The target was LivG, the ATP-binding protein of a bacterial ABC transporter for branched-chain amino acids: MTHLFSAKDVSVKFGGLQALDSLSLDINEGTITGLIGPNGSGKTTFFNAVTGLCNLSGGQVSIDGKEIGGLPARQIYQFGVTRTFQRSRLCLSLSVFDNIVIGRQNSLDLGIFSNLIRRRQFNQSVRENYERVHGLLRAFSEPLAQRIFDPLHRLNMIDRRRIEVCRALIAEPRLLLLDEPSAGMTPDETREFMGDILNVRKHNPRMSIIIIEHEMDIMQRVAEHCVVLNYGRKVAEGTFEAVVADPWVQEAYLGTS

The starting binder was a 122-residue nanobody: QVQLQESGGGSVQAGGSLTLSCAASGYTGGIKEMGWFRQAPGKENEGVAAISRYGYFTTYADSVKGRFTISRDNAKDTVYLRMNSLKPEDTAIYYCASLAVSYDTGEDYIYWGQGTQVTVSS

The two are predicted to dock like this:
Amino acid sequence: MTHLFSAKDVSVKFGGLQALDSLSLDINEGTITGLIGPNGSGKTTFFNAVTGLCNLSGGQVSIDGKEIGGLPARQIYQFGVTRTFQRSRLCLSLSVFDNIVIGRQNSLDLGIFSNLIRRRQFNQSVRENYERVHGLLRAFSEPLAQRIFDPLHRLNMIDRRRIEVCRALIAEPRLLLLDEPSAGMTPDETREFMGDILNVRKHNPRMSIIIIEHEMDIMQRVAEHCVVLNYGRKVAEGTFEAVVADPWVQEAYLGTS
Amino acid sequence: QVQLQESGGGSVQAGGSLTLSCAASGYTGGIKEMGWFRQAPGKENEGVAAISRYGYFTTYADSVKGRFTISRDNAKDTVYLRMNSLKPEDTAIYYCASLAVSYDTGEDYIYWGQGTQVTVSS
């Protein structure tokens, strides 16, 4: 089986700090992989390295066997990689619609043939964007689709996170990177949100997801494969069951006495 | 790179139906938008329908709305055009097209099939 994405011996240094240390992992098409570890373990650095936001100090990353390390972030995006960020990039004074449609500007594949067919892009732009954004919202969360013109400041935390994910999804990525998407949620909100993620995957079975979280129980719900980081190194990998049985994971996360 | 092969063309009476298929091969992981274009005798190429990578977005020419349906099966790397209520003016060579990133260059390129003939008799 050919991997969609592969990282091999990836290292990242910032001055004297080894933020990633020979990290290897593979992502198959249509899988959800959990990337778990304490703060400072290298999870966000890995996402930054994959998306071209920081340089590799060693190793390589590839998609479909083509090395993408060192390419501009825009070209990496063209191969179908997109992400959310740990910090919200949303504009609270703008509507749901406005915040999502911004994600479309980074994807030329959404409109080239459509423009050739319609030949009236400017006259139809708002209506066309509405139909596209509304369709995406209904596929993700029907109640949120009915609030498409509400300003974001009127929405709760979970709906704002849904909008961040929708912004990334409008580009129709092959690999979606979710950076602590449940941060700040209650347990009930987390369960609901993770259910939304699974539903999105059901409609796009070839799309792969890497999701960063702190908590092992969140990963049990969504991840088919788990990778545990500590100090920039992979310390455990496997199914959720194999990872929770790992002695390091038990000591670090489960409090074995 | 990407190679496209159309099938399903042929002759049909007005009011009939046909379904065209277009199978992609080569570097199909880079495929994004796919679509159908047609050229009738003595006329310019016109776009018929387009579909985004995951099908969130579809577009139809006004002349075919309500009669034609585009769909894709990414597991088979195949796009379909179901054509119902066919009219003599639908007679044309139908071409499959794919927008895809080139494996070698990292740039977007448009790939075309060889075309398949659809003939609708009155």
């Amino acid at each position: 089986m050919t991997h969609l994405f592969s990282a091999k011996d990836v290292s990242v240094k910032f001055g004297g700090l080894q933020a990633l240390d020979s990290l290897s992992l593979d992502i198959n098409e249509g899988t959800i992989t959990g990337l778990i570890g304490p703060n400072g373990s290298g999870k966000t650095t890995f996402f930054n390295a994959v998306t071209g936001l920081c340089n590799l100090s060693g190793g390589q990353v590839s998609i479909d066997g083509k090395e993408i390390g060192g390419l501009p972030a825009r070209q990496i995006y063209q191969f179908g990689v997109t992400r959310t960020f740990q910090r919200s990039r949303l504009c609270l004074s703008l509507s749901v619609f406005d915040n999502i449609v911004i994600g479309r500007q980074n994807s030329l594949d959404l409109g080239i043939f459509s423009n050739l067919i319609r030949r009236r892009q400017f006259n139809q732009s708002v209506r066309e964007n509405y139909e596209r954004v509304h369709g995406l919202l209904r596929a993700f969360s029907e109640p949120l689709a009915q609030r498409i013109f509400d300003p974001l400041h009127r929405l709760n935390m979970i709906d704002r996170r849904r909008i961040e994910v929708c912004r990334a999804l409008i580009a129709e990525p092959r690999l979606l990177l979710l950076d602590e998407p449940s941060a700040g949620m209650t347990p009930d909100e987390t369960r609901e949100f993770m259910g939304d993620i699974l539903n999105v995957r059901k409609h796009n079975p070839r799309m792969s997801i890497i999701i960063i979280e702190h908590e092992m129980d969140i990963m049990q719900r969504v991840a088919e494969h788990c990778v545990v980081l500590n100090y920039g190194r992979k310390v455990a990998e496997g199914t959720f069951e194999a990872v929770v049985a790992d002695p390091w994971v038990q000591e670090a996360y489960l409090g074995t006495s | 790179q990407v190679q496209l092969q159309e099938s399903g063309g042929g002759s049909v009476q007005a009011g009939g139906s046909l379904t065209l298929s277009c199978a992609a091969s080569g570097y199909t992981g880079g495929i994004k938008e796919m679509g159908w274009f047609r050229q009738a005798p003595g006329k310019e190429n016109e776009g018929v329908a387009a579909i985004s990578r995951y099908g969130y977005f579809t577009t139809y020419a006004d002349s075919v709305k309500g009669r034609f349906t585009i769909s894709r099966d990414n597991a088979k790397d195949t796009v379909y055009l179901r054509m119902n209520s066919l009219k003599p003016e639908d007679t044309a060579i139908y071409y499959c097209a794919s927008l895809a990133v080139s494996y070698d260059t990292g740039e977007d390129y448009i790939y075309w099939g060889q075309g398949t003939q659809v003939t609708v008799s009155s």

Numbering was sequential along each chain, with no antibody scheme. The structures, like every effect on binding, came from computational prediction and were not measured.

The site had three main parts. Target Phe113, on a helix, sat among binder Glu33, Phe37, Ala50, Ala97, Leu99 and Ile110. The binder's CDR2 loop gathered around target Glu172, while parts of CDR1 and CDR3 met the target's Asp64–Lys66 loop and the helix bearing Gln75 and Phe79. Each candidate was made from the best design so far, called the parent, and compared with it.

The first candidate combined Y27R in CDR1 with R53H in CDR2. Tyr27 had hydrogen-bonded to target Asp64, and Arg53 had bonded to target Glu172 while lying against target Arg174. The pair was predicted to weaken binding. The nanobody could not be placed reliably, so there were no new contacts to explain the loss.

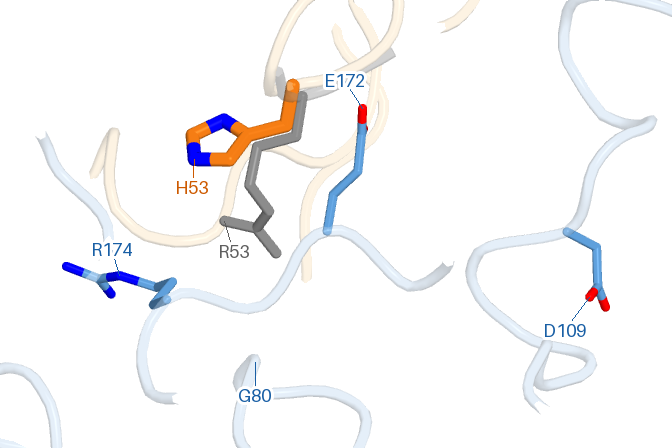
R53H near target Glu172 and Arg174, with the old side chain in gray, the new one in orange and target residues in blue. The close-ups each come from a single predicted structure, whose polar contacts are dashed; the description keeps to bonds found in a majority of the models.

Y54V and F57T replaced two CDR2 aromatics. Tyr54 had rested on target Glu172, Pro173, Asn204 and Met207, and Phe57 on target Arg132 and Ile170. Predicted binding weakened, and no dependable pose emerged. The short, branched side chains may have left these surfaces uncovered, though their separate effects were unknown.

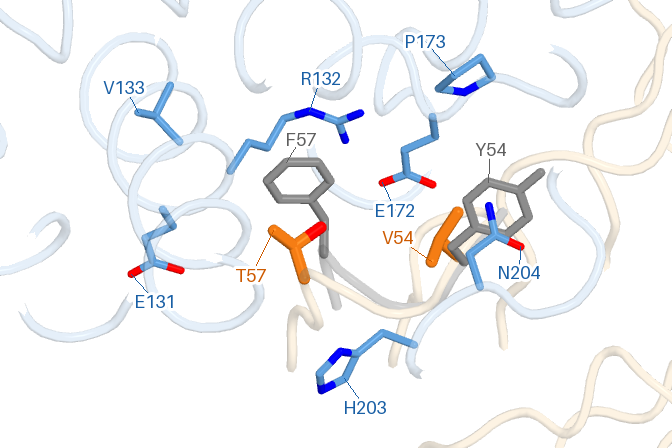
Y54V and F57T with target Arg132, Glu172, Pro173 and Asn204.

In CDR3, D104W replaced an aspartate that had only grazed target Lys66. This substitution was predicted to weaken binding. The complex was too uncertain to interpret, but a bulky, neutral ring plausibly suited the lysine's surroundings less than a small acid did.

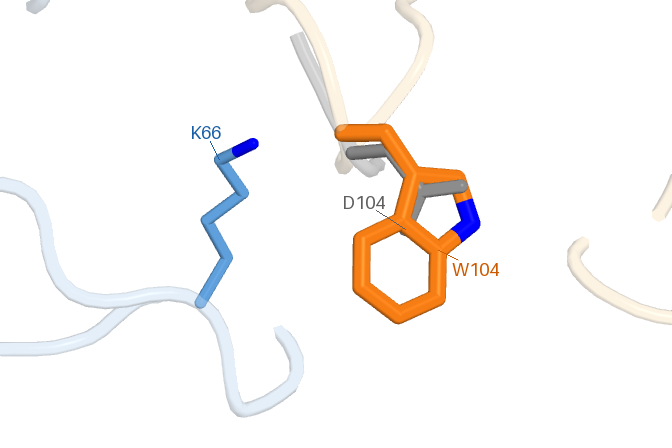
D104W beside target Lys66.

R53N and Y54R changed neighbours that had both hydrogen-bonded to target Glu172 through their backbones, with Tyr54 also covering target Pro173 and Met207. The prediction was for weaker binding, without a settled pose. Exchanging the ring for a positive charge near target Arg174 and Arg206 was one possible cause, and losing the packing of binder Arg53 was another.

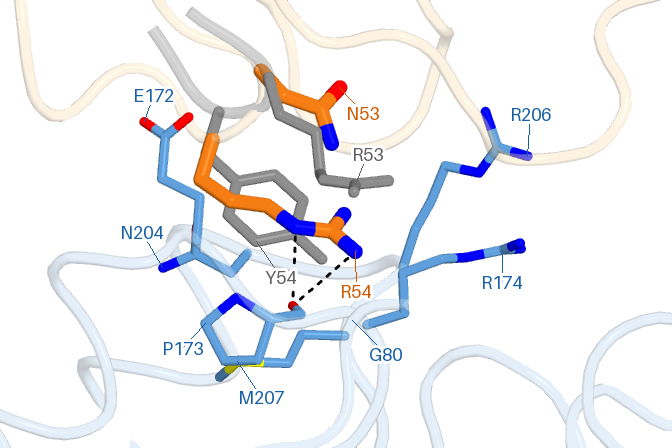
R53N and Y54R among target Glu172, Pro173, Arg174 and Arg206.

S52E and R53K altered two CDR2 residues that had each hydrogen-bonded to target Glu172. Together they were predicted to weaken binding. No trustworthy placement was found. A glutamate at position 52 might have repelled target Glu172, although the lysine could also have contributed.

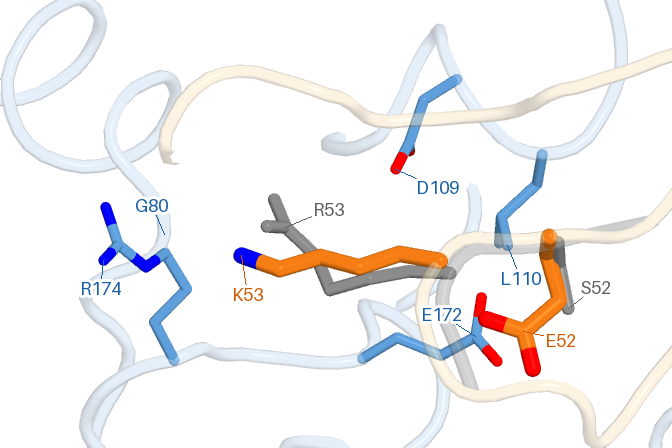
S52E and R53K laid onto the parent's pose, near target Glu172 and Arg174.

Y54W alone enlarged the ring that had lain against target Glu172, Pro173, Asn204 and Met207. Predicted binding was essentially unchanged, and the parent was retained. The tryptophan kept those contacts and also reached target Arg174 and Arg206, while binder Glu107 lost its hydrogen bond to target Gln75. The position apparently had room for a larger aromatic.

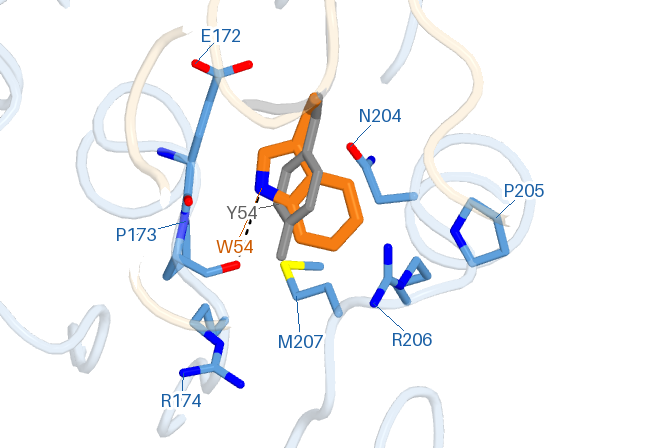
Y54W with target Glu172, Pro173, Arg174, Asn204, Arg206 and Met207.

Y54W was then paired with Y56L. Alongside Tyr54 and its patch around target Pro173, Tyr56 had touched target Leu136 and hydrogen-bonded to target Glu172 and Asn204. This candidate was predicted to strengthen binding, and both substitutions were carried forward. Trp54 added target Leu169 to the patch, while Leu56 kept only the contact with target Leu136. Since Y54W alone had been neutral, the gain appeared to need Y56L, perhaps because the smaller leucine let the tryptophan settle differently.

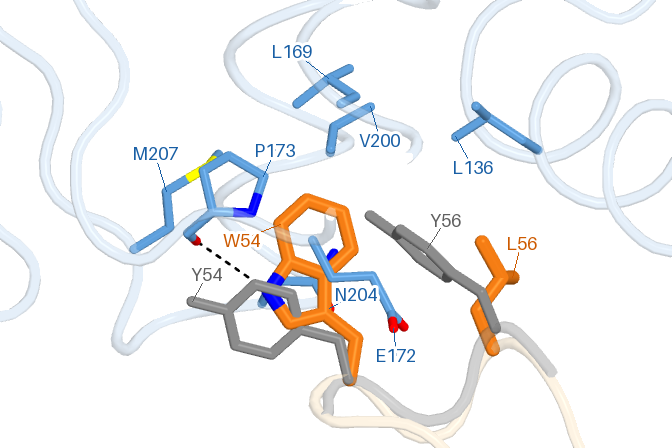
Y54W and Y56L with target Leu136, Leu169, Glu172, Pro173 and Asn204.

G29P replaced a CDR1 glycine whose backbone had hydrogen-bonded to target Arg174. Modelled binding strengthened, making this the new parent. Pro29 preserved the bond and leaned on target Asp64, and binder Lys32 regained a hydrogen bond to the backbone of target Gln78. Proline restricts backbone motion, so it may have held the loop in a useful shape.

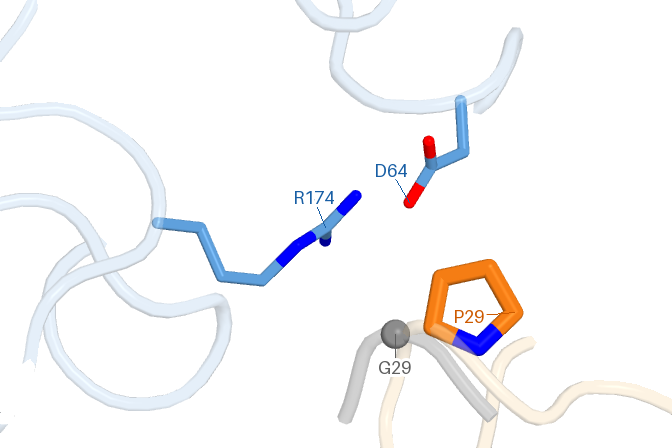
G29P with target Asp64 and Arg174.

M34L and Y103N came together. Met34 in CDR1 had scarcely met target Phe113, whereas Tyr103 in CDR3 had lain against target Asp64 and Lys66 and bonded to their backbones. Binding was predicted to weaken greatly. Leu34 remained marginal, Asn103 made just a backbone hydrogen bond to target Lys66, and binder Arg53 lost its packing against target Glu172. Lost nonpolar contact at 103 or a disturbed nanobody core at 34 could have been responsible.

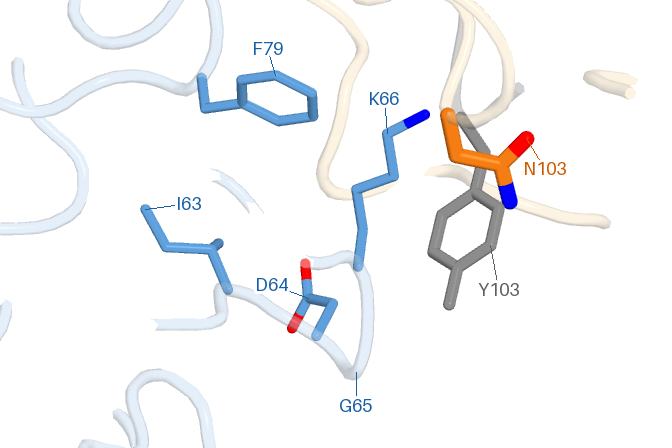
Y103N beside target Asp64, Lys66 and Phe79.

E33F replaced the CDR1 glutamate that had hydrogen-bonded to the backbone of target Ile112, Phe113 and Ser114. It was predicted to weaken binding. Phe33 lay against target Asp109 and Leu110 without those bonds, and binder Thr59 lost its bond to target Ser114. The carboxylate had probably capped exposed backbone amides in the helix, which a phenyl ring cannot do.

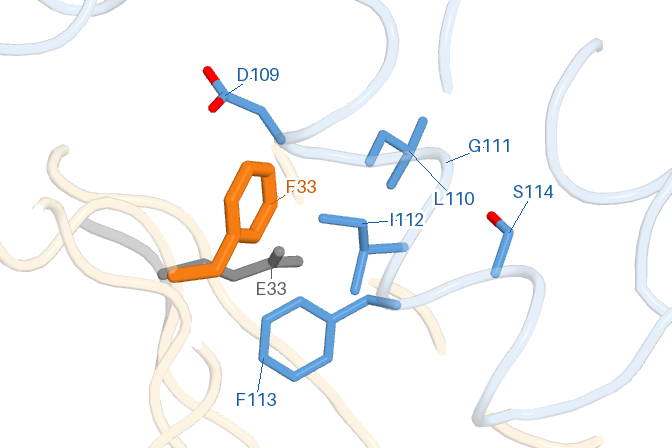
E33F along the target stretch from Asp109 to Ser114.

L56F and Y103V changed a leucine by then only lightly touching target Leu136 and Glu172, and the tyrosine on target Asp64 and Lys66. A large drop in predicted binding followed. Phe56 engaged both of its neighbours more closely, and Val103 met target Lys66 and Phe79, but binder Asp104 lost a backbone bond to that lysine. These contacts did not clearly explain so large an effect.

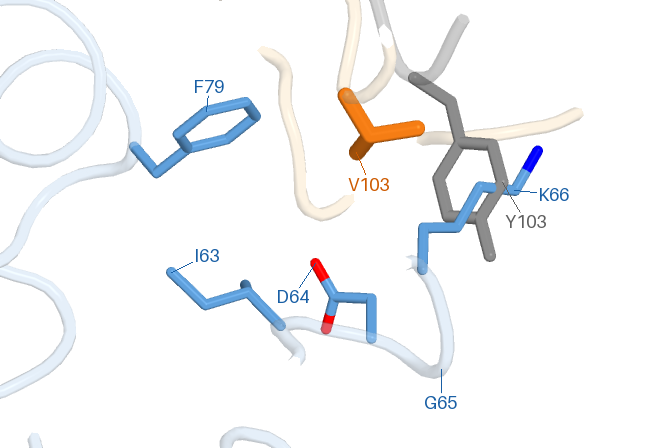
Y103V with target Asp64, Lys66 and Phe79.

S52H and G106T enlarged two small residues. Ser52 had hydrogen-bonded to target Glu172, and Gly106 in CDR3 had brushed target Gln75, Gln78 and Phe79. The combination was predicted to weaken binding sharply. His52 still bonded to the glutamate, and Thr106 bonded to target Gln75 and touched target Phe79, but binder Arg53 lost its backbone bond to target Glu172. Crowding in CDR2 was a possible cause, though the threonine could not be excluded.

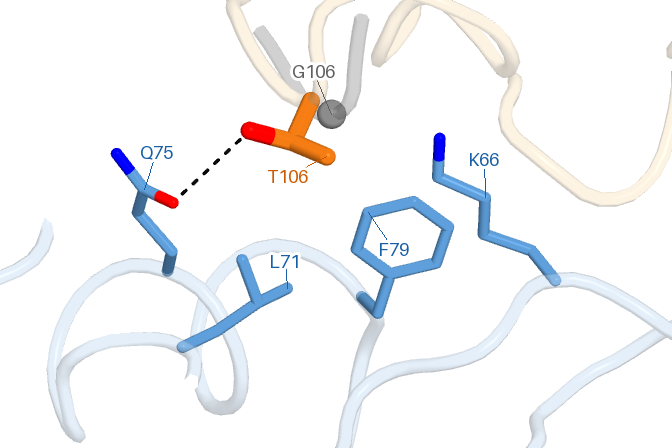
G106T near target Lys66, Leu71, Gln75 and Phe79.

L56V and S98N involved residues with little direct contact: Leu56 had skimmed target Leu136 and Glu172, and Ser98 in CDR3 had skimmed target Phe113. Computed binding was much weaker, with no reliable arrangement of the complex. The old contacts offered no explanation, although either substitution might have altered a loop's shape.

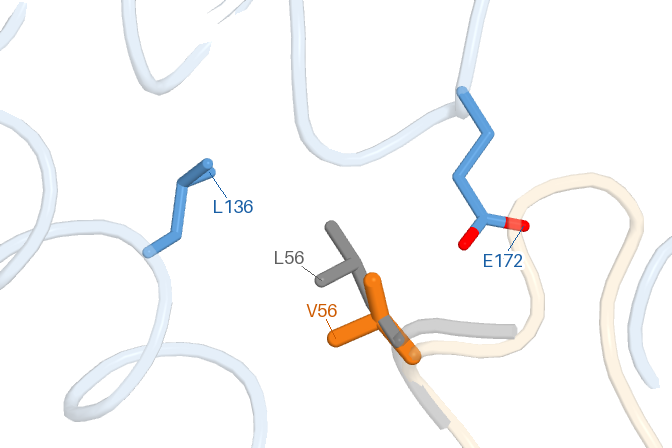
L56V beside target Leu136 and Glu172.

G106A and Y109E both fell in CDR3, where Gly106 had only just reached target Gln75, Gln78 and Phe79, and Tyr109 had no consistent target contact. The pair was predicted to strengthen binding, and both entered the parent. Ala106 nestled against target Gln75 and Phe79, while Glu109 found no steady partner. The methyl group may have filled a small gap, but an indirect effect of the glutamate remained possible.

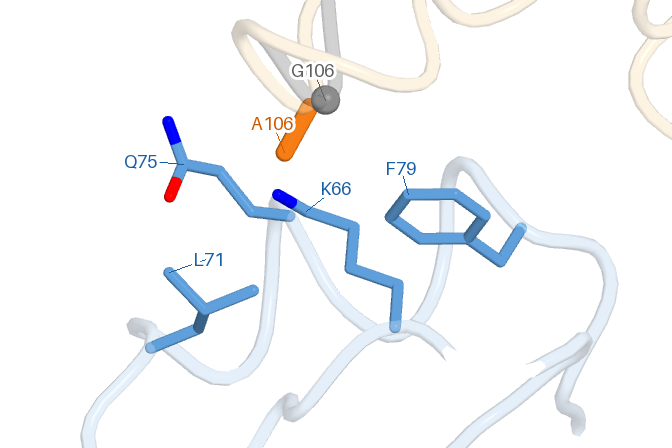
G106A near target Lys66, Leu71, Gln75 and Phe79.

W54L and Y103I exchanged two rings for aliphatic side chains. Trp54 had covered target Leu169, Glu172, Pro173, Asn204 and Met207, and Tyr103 had held target Asp64 and Lys66. Weaker binding was predicted. Leu54 reached only target Glu172, and Ile103 only target Lys66, suggesting that too much packing had been given up.

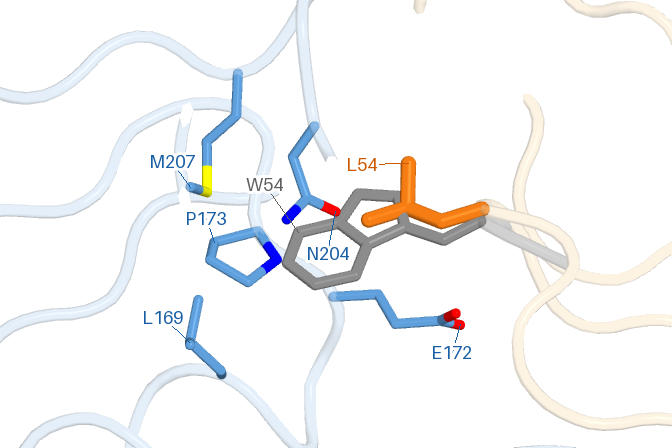
W54L with target Leu169, Glu172, Pro173, Asn204 and Met207.

G35M and S52N replaced a CDR1 glycine at the edge of target Phe113 and the serine bonded to target Glu172. Predicted binding fell steeply. Met35 met target Ile112 and Asn52 kept the bond, but the nanobody shifted. Binder Glu33 lost its bonds to the backbone of target Phe113 and Ser114 and formed a salt bridge with target Arg132. Added bulk at either position may have displaced the binder.

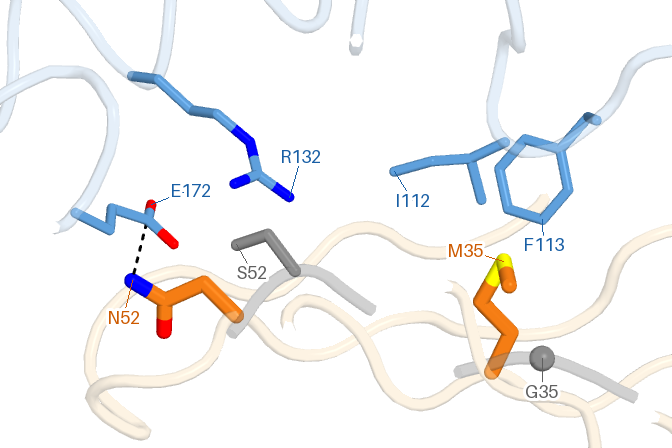
G35M and S52N with target Ile112, Phe113, Arg132 and Glu172.

Y103I was tested alone, removing the ring that had rested on target Asp64 and Lys66 and bonded to their backbones. It left predicted binding about level, so the parent stayed. Ile103 still touched both residues and kept its own backbone bond to target Lys66. The tyrosine's side-chain hydrogen bonds therefore seemed dispensable, and the earlier loss with W54L and Y103I pointed to W54L, alone or in combination.

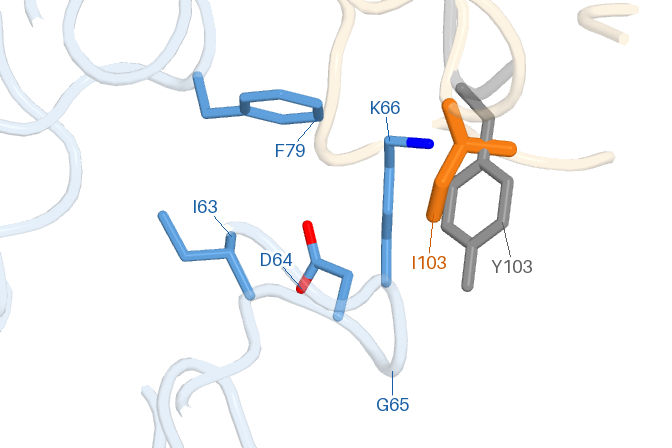
Y103I beside target Asp64, Lys66 and Phe79.

The best design overall carried G29P, Y54W, Y56L, G106A and Y109E: QVQLQESGGGSVQAGGSLTLSCAASGYTPGIKEMGWFRQAPGKENEGVAAISRWGLFTTYADSVKGRFTISRDNAKDTVYLRMNSLKPEDTAIYYCASLAVSYDTAEDEIYWGQGTQVTVSS

It was predicted to bind far more strongly than the starting nanobody, with moderate confidence in the modelled interface.

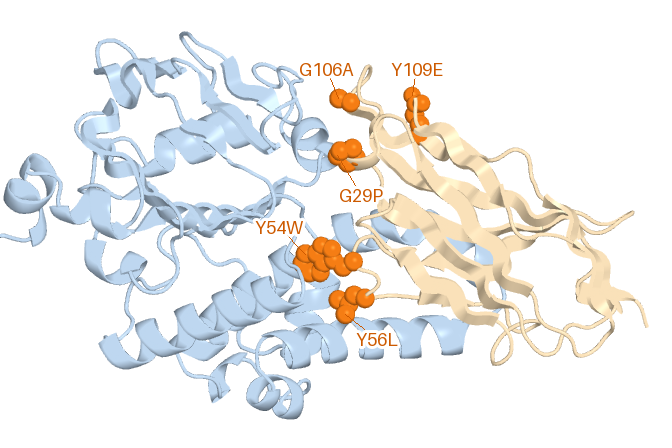
The whole final complex, with the target in pale blue, the binder in pale orange and side chains that differ from the start as orange spheres.

Taken together, the predictions favored a binder that enclosed target Phe113 with nonpolar side chains at positions 37, 50, 97, 99 and 110, and offered Glu33 as a hydrogen-bond acceptor to the adjacent target backbone. Around target Glu172, they favored a CDR2 with a small, polar Ser52, a retained Arg53, a large aromatic at 54 paired with leucine at 56, and a retained Phe57. Near target Asp64, Lys66 and Phe79, the preferred binder had Tyr27, a rigid Pro29, Asp104 and a side chain at 103 able to pack on the target loop, with tyrosine and isoleucine doing about equally well. A small alanine at 106 was favored together with Glu109.

The predictions argued against phenylalanine at 33, tryptophan at 104 and loss of the ring at 54. They also disfavored every candidate that enlarged position 35 or 52 or replaced Arg53, although those substitutions were only seen in pairs. Extra contacts alone were a poor guide, since several candidates gained them while losing existing backbone hydrogen bonds and were predicted to bind more weakly.